The target is the ribonuclease P protein component from Alphaproteobacteria.

Target sequence: MDRLRQRADFVAAASGPRMASPAFVVQSRPRDDAGPVRVGFTVTKKVGTATERNRVRRRLRELVKRLDVISMRPHHDYVIVGRRAALDRGFETMFNDLRSALSRLERQTPRQPSDPKPHANSRTRSSE

Starting nanobody, numbered sequentially rather than by an antibody scheme: QWQLVESGGGLVQAGGSLRLSCTASGRTDDVLGSGWYRQTAGNEREWVAFIYRSGRTEYADSVKGRFTISRDNAKNTVYLQMNSLKPEDTAVYYCARYVLGDDDYWGTYYWGQGTPVTVSS

The predicted pose of the binder on its target:
Amino acid sequence: MDRLRQRADFVAAASGPRMASPAFVVQSRPRDDAGPVRVGFTVTKKVGTATERNRVRRRLRELVKRLDVISMRPHHDYVIVGRRAALDRGFETMFNDLRSALSRLERQTPRQPSDPKPHANSRTRSSE
Amino acid sequence: QWQLVESGGGLVQAGGSLRLSCTASGRTDDVLGSGWYRQTAGNEREWVAFIYRSGRTEYADSVKGRFTISRDNAKNTVYLQMNSLKPEDTAVYYCARYVLGDDDYWGTYYWGQGTPVTVSS
Repeated sequence: MDRLRQRADFVAAASGPRMASPAFVVQSRPRDDAGPVRVGFTVTKKVGTATERNRVRRRLRELVKRLDVISMRPHHDYVIVGRRAALDRGFETMFNDLRSALSRLERQTPRQPSDPKPHANSRTRSSE
Repeated sequence: QWQLVESGGGLVQAGGSLRLSCTASGRTDDVLGSGWYRQTAGNEREWVAFIYRSGRTEYADSVKGRFTISRDNAKNTVYLQMNSLKPEDTAVYYCARYVLGDDDYWGTYYWGQGTPVTVSS
């Protein structure tokens, strides 16, 4: 992976669609290639000390690892921007926040013909 | 240091079955998931199947119902069981692992060397 392109891709995602929650912001952008999904994390110095930022990064990584519903598309980048609330917000609450944010982003982003099909019945709020 | 070793490819008649294996060495922490992709000459790699760390699986429409992805975490191995094979499934199959990155880094796809599969009519 080209390190110069890595930085530019983070900047591009920051300019795209986003969904905020108390513990993080999810940013997304489509890419013009046929490549697989990419996930990145950003935790700025405003969040806290180095130890606190490391804790936020660990918790955000664990949320993504546990995701049991795919709302992430191939040919897309997703960036999860940590906020200070991620230090101690309940893990299950953050997990539900992430599922909701990804679902809302998917509804905003037009589906490309080559994208894998999402689960058709996972969108209803009454089933949450 | 990630090394991915695929095996199980070969020549098979249409309607037949193959089981691909992919064994990884190195760290397993921060792996989001593993999957299989395939490529024919002159085309981009096409997603086939993916298994997330949680155990969730997803499949491309073209293989749904015929292919099954699974894993053995003790052996650090991911499998692709391919049944009811068609000539259209002929490709080089690549194992992939997606490892989540640190702050200001994207995750990285690590790719195997590929294992060729030929389905004769």

Every structure and outcome here is computed, not measured.

The first trial is R56L+Y109K. The binder's R56, in CDR2, rests against target D68 and hydrogen-bonds to H119, while Y109, in CDR3, touches target P36 and bonds to the V37 backbone. The pair is predicted to be very unfavorable to binding, and no reliable pose emerges. Losing both hydrogen bonds may be the cause. The starting design remains the incumbent, the best so far.

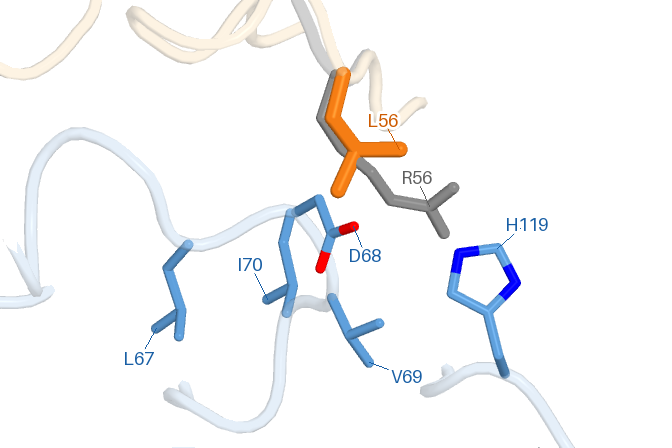
R56L overlaid on the earlier pose, with the old side chain gray, the new one orange, and target residues including D68 and H119 blue. Each close-up shows one of several predicted models, with close polar atoms joined by dashes; the text goes by what most predictions agree on, which may be fewer bonds.

Next is L100P+W106I. In CDR3, L100 touches target V39, F41, V64 and K65, and W106 sits in a pocket that includes target F10, R38, G40 and V79. Swapped into the incumbent, these mutations severely impair predicted binding, leaving the binder's placement uncertain. Proline could distort the loop, and isoleucine may underfill the pocket.

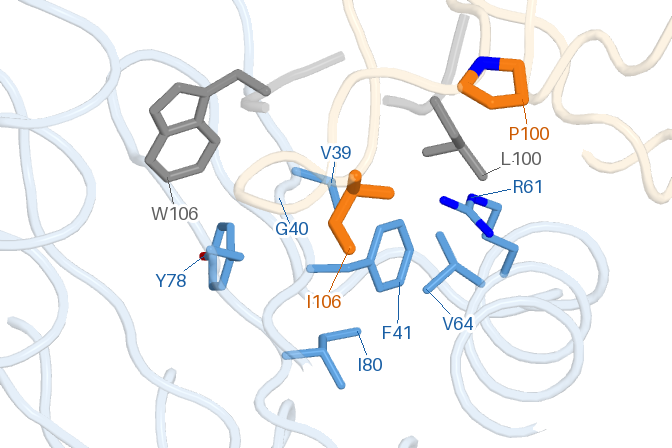
L100P+W106I overlaid on the earlier pose, near target V39, F41 and V64.

E58N+Y109R changes a CDR2 glutamate lying against target I70 and the tyrosine beside target P36. It yields a binder expected to grip far less firmly, with no dependable pose. Both mutations make the binder more positive, which may suit this arginine-rich target poorly.

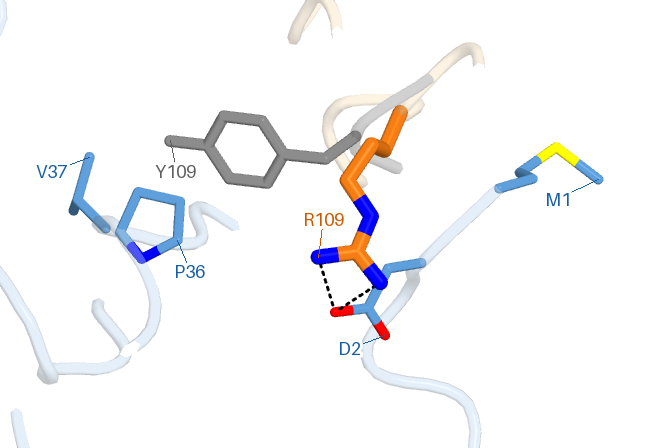
Y109R beside target P36 and V37.

E58D+Y105G shortens that same glutamate and removes a CDR3 ring that leans on target R3. In the model, the pair seems favorable to binding, and it joins the incumbent. D58 has no steady contact, but G105 forms a backbone-to-backbone hydrogen bond with target F41, and neighboring D104 gains contacts with target T42 and V43. Glycine's flexibility plausibly lets the loop settle along this target strand, though the two mutations are not tested separately.

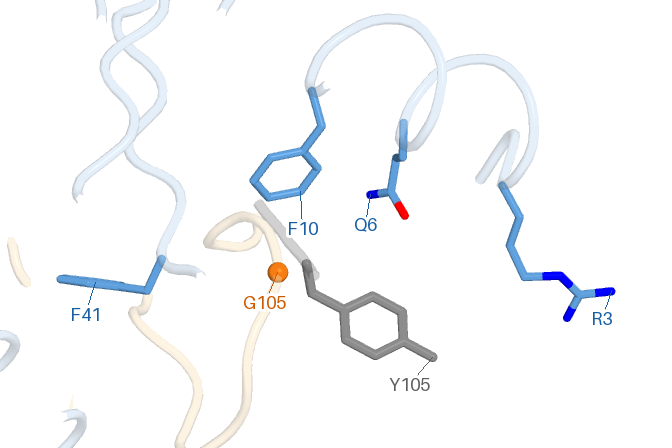
Y105G with target R3, F10 and F41.

Y98W+W106F exchanges aromatic rings in CDR3. Y98 lies on target R38 and V39 and bonds to the V39 backbone, while W106 occupies the target's F10 pocket. The change boosts predicted binding, and both mutations are kept. W98 retains the packing without the hydrogen bond. F106 touches nearly the same pocket residues, and its backbone bonds to target Q6.

Elsewhere, binder Y52 and D104 gain hydrogen bonds to target V37 and T42 respectively, while a few contacts disappear, including binder G107's bond to target V39. The resized rings may seat the binder better overall.

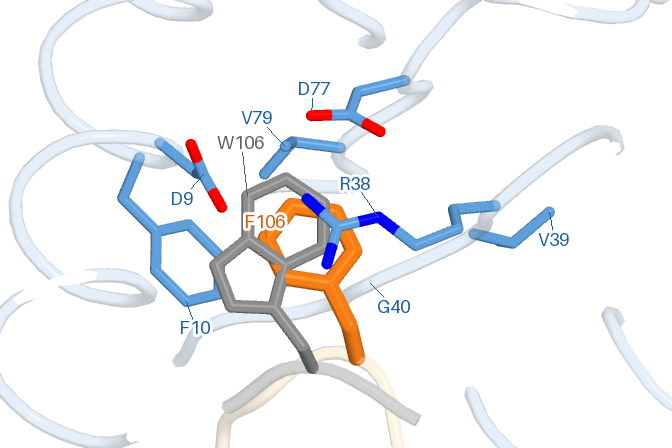
W106F among target F10, R38, G40 and V79.

In S54G+D104N, the CDR2 serine bonds to the backbone of target D68, and the aspartate bonds to target T42 and V43 and forms a salt bridge with R57. The resulting binder is predicted to grip more firmly and becomes the incumbent. The backbones of binder G54 and R53 now bond to target D68. N104 keeps the T42 and V43 bonds and trades the salt bridge for a hydrogen bond. An amide both donates and accepts hydrogen bonds, which may suit this spot, but the CDR2 change could matter as much.

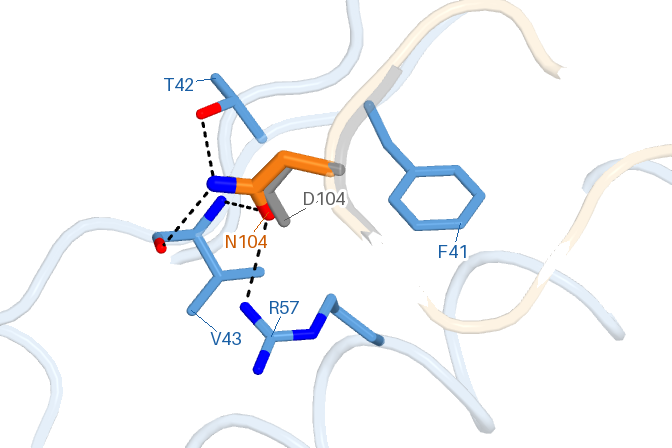
D104N with target T42, V43 and R57.

Y52G+Y109I replaces two tyrosines. Y52 lies against target V37 and V69 and bonds to the V37 backbone, whereas Y109 now only grazes target P36. The pair appears highly unfavorable to modelled binding, and no convincing complex forms. Glycine probably leaves a gap over the two valines.

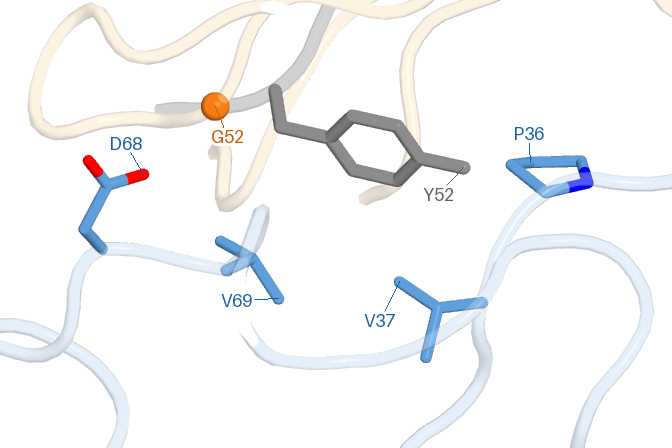
Y52G near target V37 and V69.

D58Y+F106P alters the aspartate, which now rests on target P74, and the ring in the F10 pocket. Placed in the incumbent, it sharply weakens computed binding, and the new contacts cannot be trusted. Proline lacks both phenylalanine's reach and a backbone NH, so it likely fits badly here.

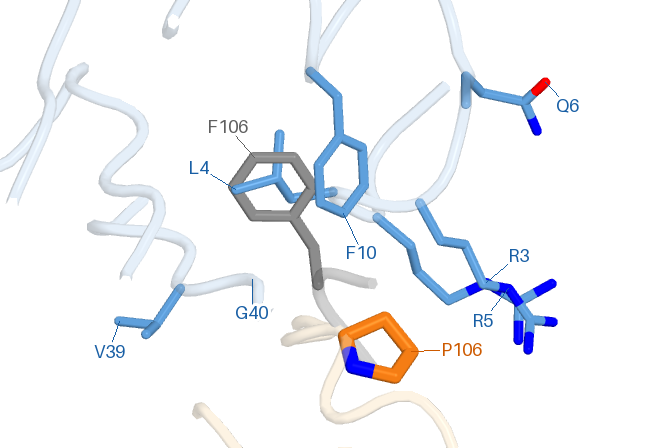
F106P with target Q6, F10 and V39.

F50R+N104P changes a CDR2 ring on target P36 and the asparagine bonded to target T42, V43 and R57. This binder is expected to hold on much less firmly, and its position is unresolved. Proline cannot reproduce the amide's bonds, and arginine puts charge at a nonpolar contact, so either could be responsible.

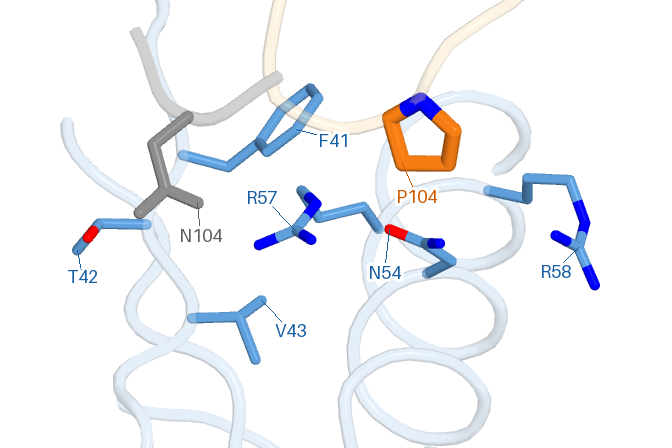
N104P overlaid on the earlier pose, near target T42, V43 and R57.

With L100K+G105N, the affected residues are the leucine against target F41 and V64 and the glycine paired with the F41 backbone. The prediction is strongly unfavorable to binding, with no clear docking. Lysine may be costly on a hydrophobic patch, and asparagine may resist the backbone shape that glycine allows.

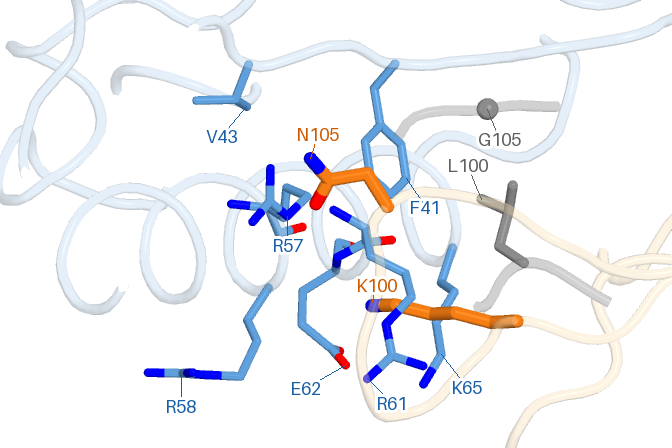
L100K+G105N overlaid on the earlier pose, near target F41, R61 and K65.

N104D+F106I restores the aspartate beside target T42 and R57 and replaces the ring in the F10 pocket. The swap greatly impairs predicted binding and gives no trustworthy pose. Aspartate was tolerated in earlier incumbents, so suspicion falls more on isoleucine, a branched substitute for a flat ring.

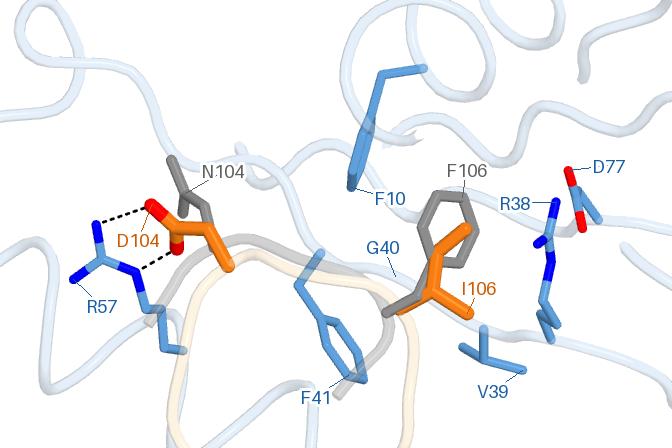
N104D+F106I with target F10, R38, F41 and R57.

L32D+F106L changes a CDR1 leucine touching target K65, along with the same pocket ring. The computed grip is far weaker than the incumbent's, and the binder shifts. D32 still touches K65. L106 keeps part of the pocket and bonds to the target's V39 backbone, but loses Q6, G40 and V79. Binder D30 also loses its salt bridge to target R61. Incomplete filling of the pocket may unsettle the wider interface.

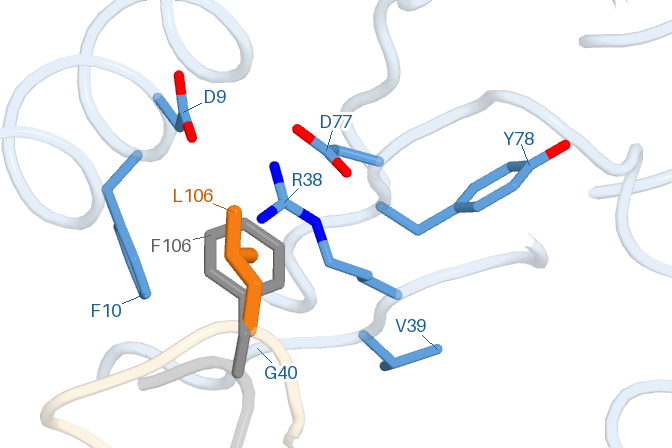
F106L among target D9, F10, R38 and D77.

R56K+F106Y makes two conservative mutations. R56 now bonds to the backbone of target V69 and M72, and F106 reaches target D77 and V79 in the pocket. Together they seem very unfavorable to predicted binding, with no settled pose. Lysine may not bridge backbone groups as arginine does, and tyrosine's hydroxyl may lack a partner. Size alone is an unlikely explanation, since tryptophan fitted.

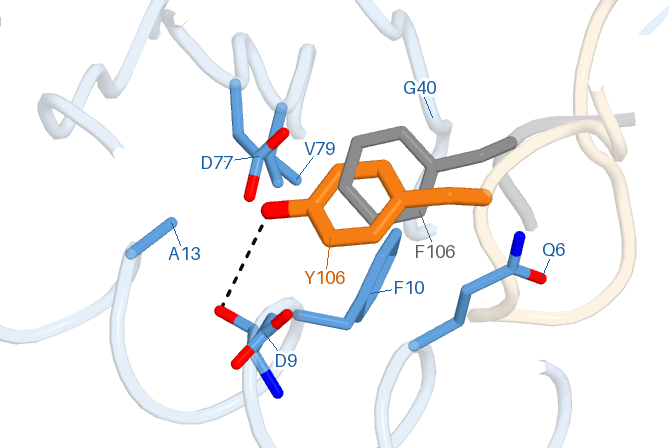
F106Y with target F10, A13, D77 and V79.

D58M+G101W replaces the aspartate on target P74 and a CDR3 glycine that only brushes target F41 and R61. Introducing both badly damages modelled binding, and no credible complex results. Tryptophan might crowd the loop, but there are no reliable contacts to confirm that.

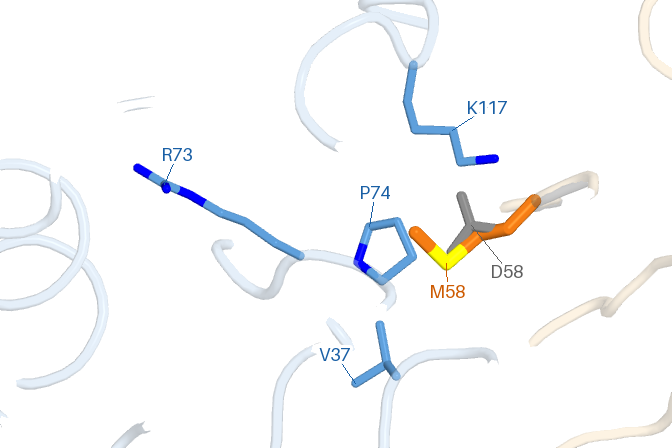
D58M overlaid on the earlier pose, near target R73 and P74.

D102Y+N104I removes two polar CDR3 side chains. D102 forms a salt bridge with target R61, and N104 bonds to target T42, V43 and R57. The variant is predicted to grip less firmly, though the drop is smaller than in the preceding trial. Y102 lies against R61, I104 touches target F10, and binder G105 loses its bond to target F41. The new packing apparently fails to repay the lost polar interactions.

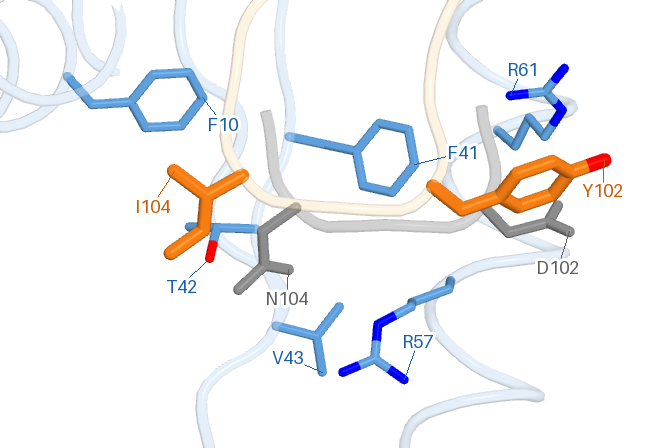
D102Y+N104I with target F10, T42, R57 and R61.

D58N+N104D moves a negative charge from the binder's contact with target P74 to its contact with target T42, V43 and R57. The model finds this very unfavorable to binding. N58 only skims target P74 and P116, while D104 regains the R57 salt bridge but loses the T42 and V43 bonds. Binder R53 also lets go of target D68. Net charge is unchanged, which suggests that the placement of charges and hydrogen bonds matters.

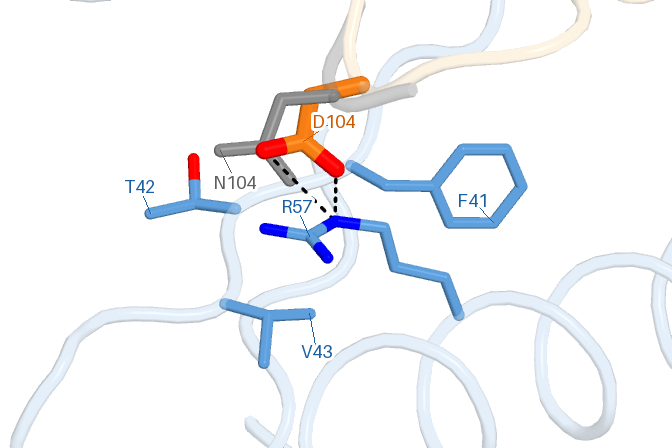
N104D beside target T42, V43 and R57.

F106Y+Y109D adds a hydroxyl to the ring in the F10 pocket and replaces the tyrosine at the edge of target P36. The change cuts predicted binding steeply and leaves the pose undetermined. The hydroxyl is again a suspect, although every variant that replaces Y109 has also fared poorly, which its slight contact does not explain.

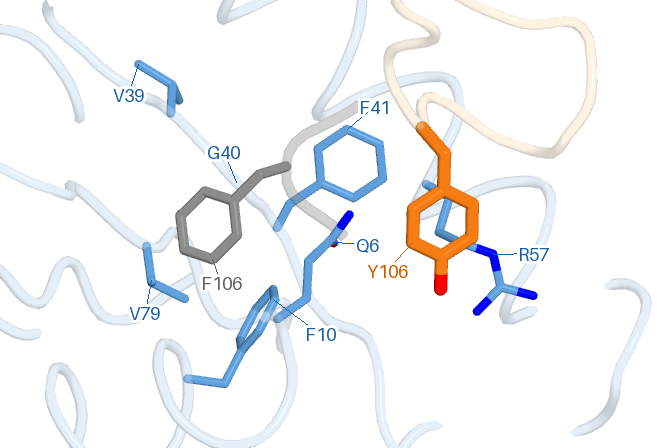
F106Y overlaid on the earlier pose, near target Q6, F10 and V79.

D58F+D102Q neutralizes the aspartates that meet target P74 and R61. It yields a binder with a much looser expected grip and a shifted pose. F58 lies against target P74 and K117, Q102 hardly reaches R61, and binder W47 loses target G35 and P36. The missing salt bridge and the displacement probably outweigh the added packing.

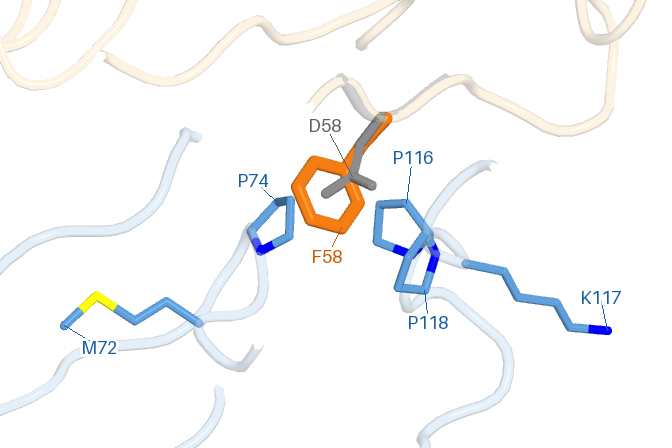
D58F near target P74 and K117, with the old binder overlaid on the new pose.

The best design overall carries S54G+E58D+Y98W+D104N+Y105G+W106F. It is predicted to bind far better than the starting nanobody, and its interface is modelled with confidence.

Final sequence: QWQLVESGGGLVQAGGSLRLSCTASGRTDDVLGSGWYRQTAGNEREWVAFIYRGGRTDYADSVKGRFTISRDNAKNTVYLQMNSLKPEDTAVYYCARWVLGDDNGFGTYYWGQGTPVTVSS

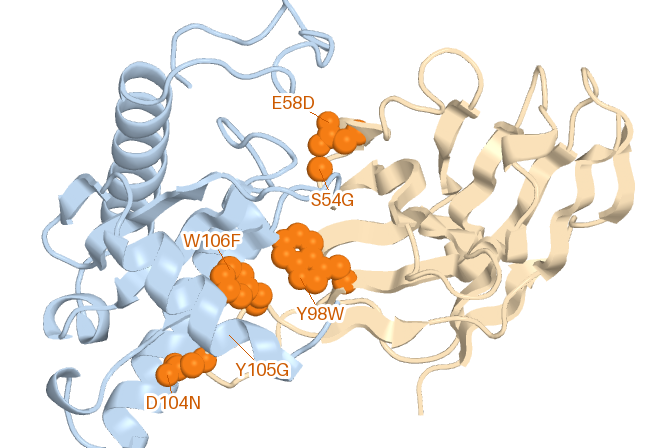
The final complex, with the target pale blue, the binder pale orange and side chains that differ from the start as orange spheres.

Because the mutations come in pairs, preferences at single positions are inferences. The predictions favor a CDR3 that follows the target strand from R38 to T42, with phenylalanine at binder position 106 filling the pocket by target F10. Flexible G105 pairs with the target backbone, and N104 supplies an amide for target T42, V43 and R57. Around them, the favored binder has aromatic W98 and hydrophobic L100 for packing, plus acidic D30 and D102 facing the target helix that carries R61 and K65.

In CDR2, the predictions favor aromatic F50 and Y52 over target P36 and V37, glycine at 54 beside target D68, arginine at 56 for bonds to the target backbone, and a short aspartate at 58. They disfavor designs with proline at binder positions 100, 104 or 106, an aliphatic residue or tyrosine at 106, charges in place of hydrophobic contacts, or the loss of D102 or Y109.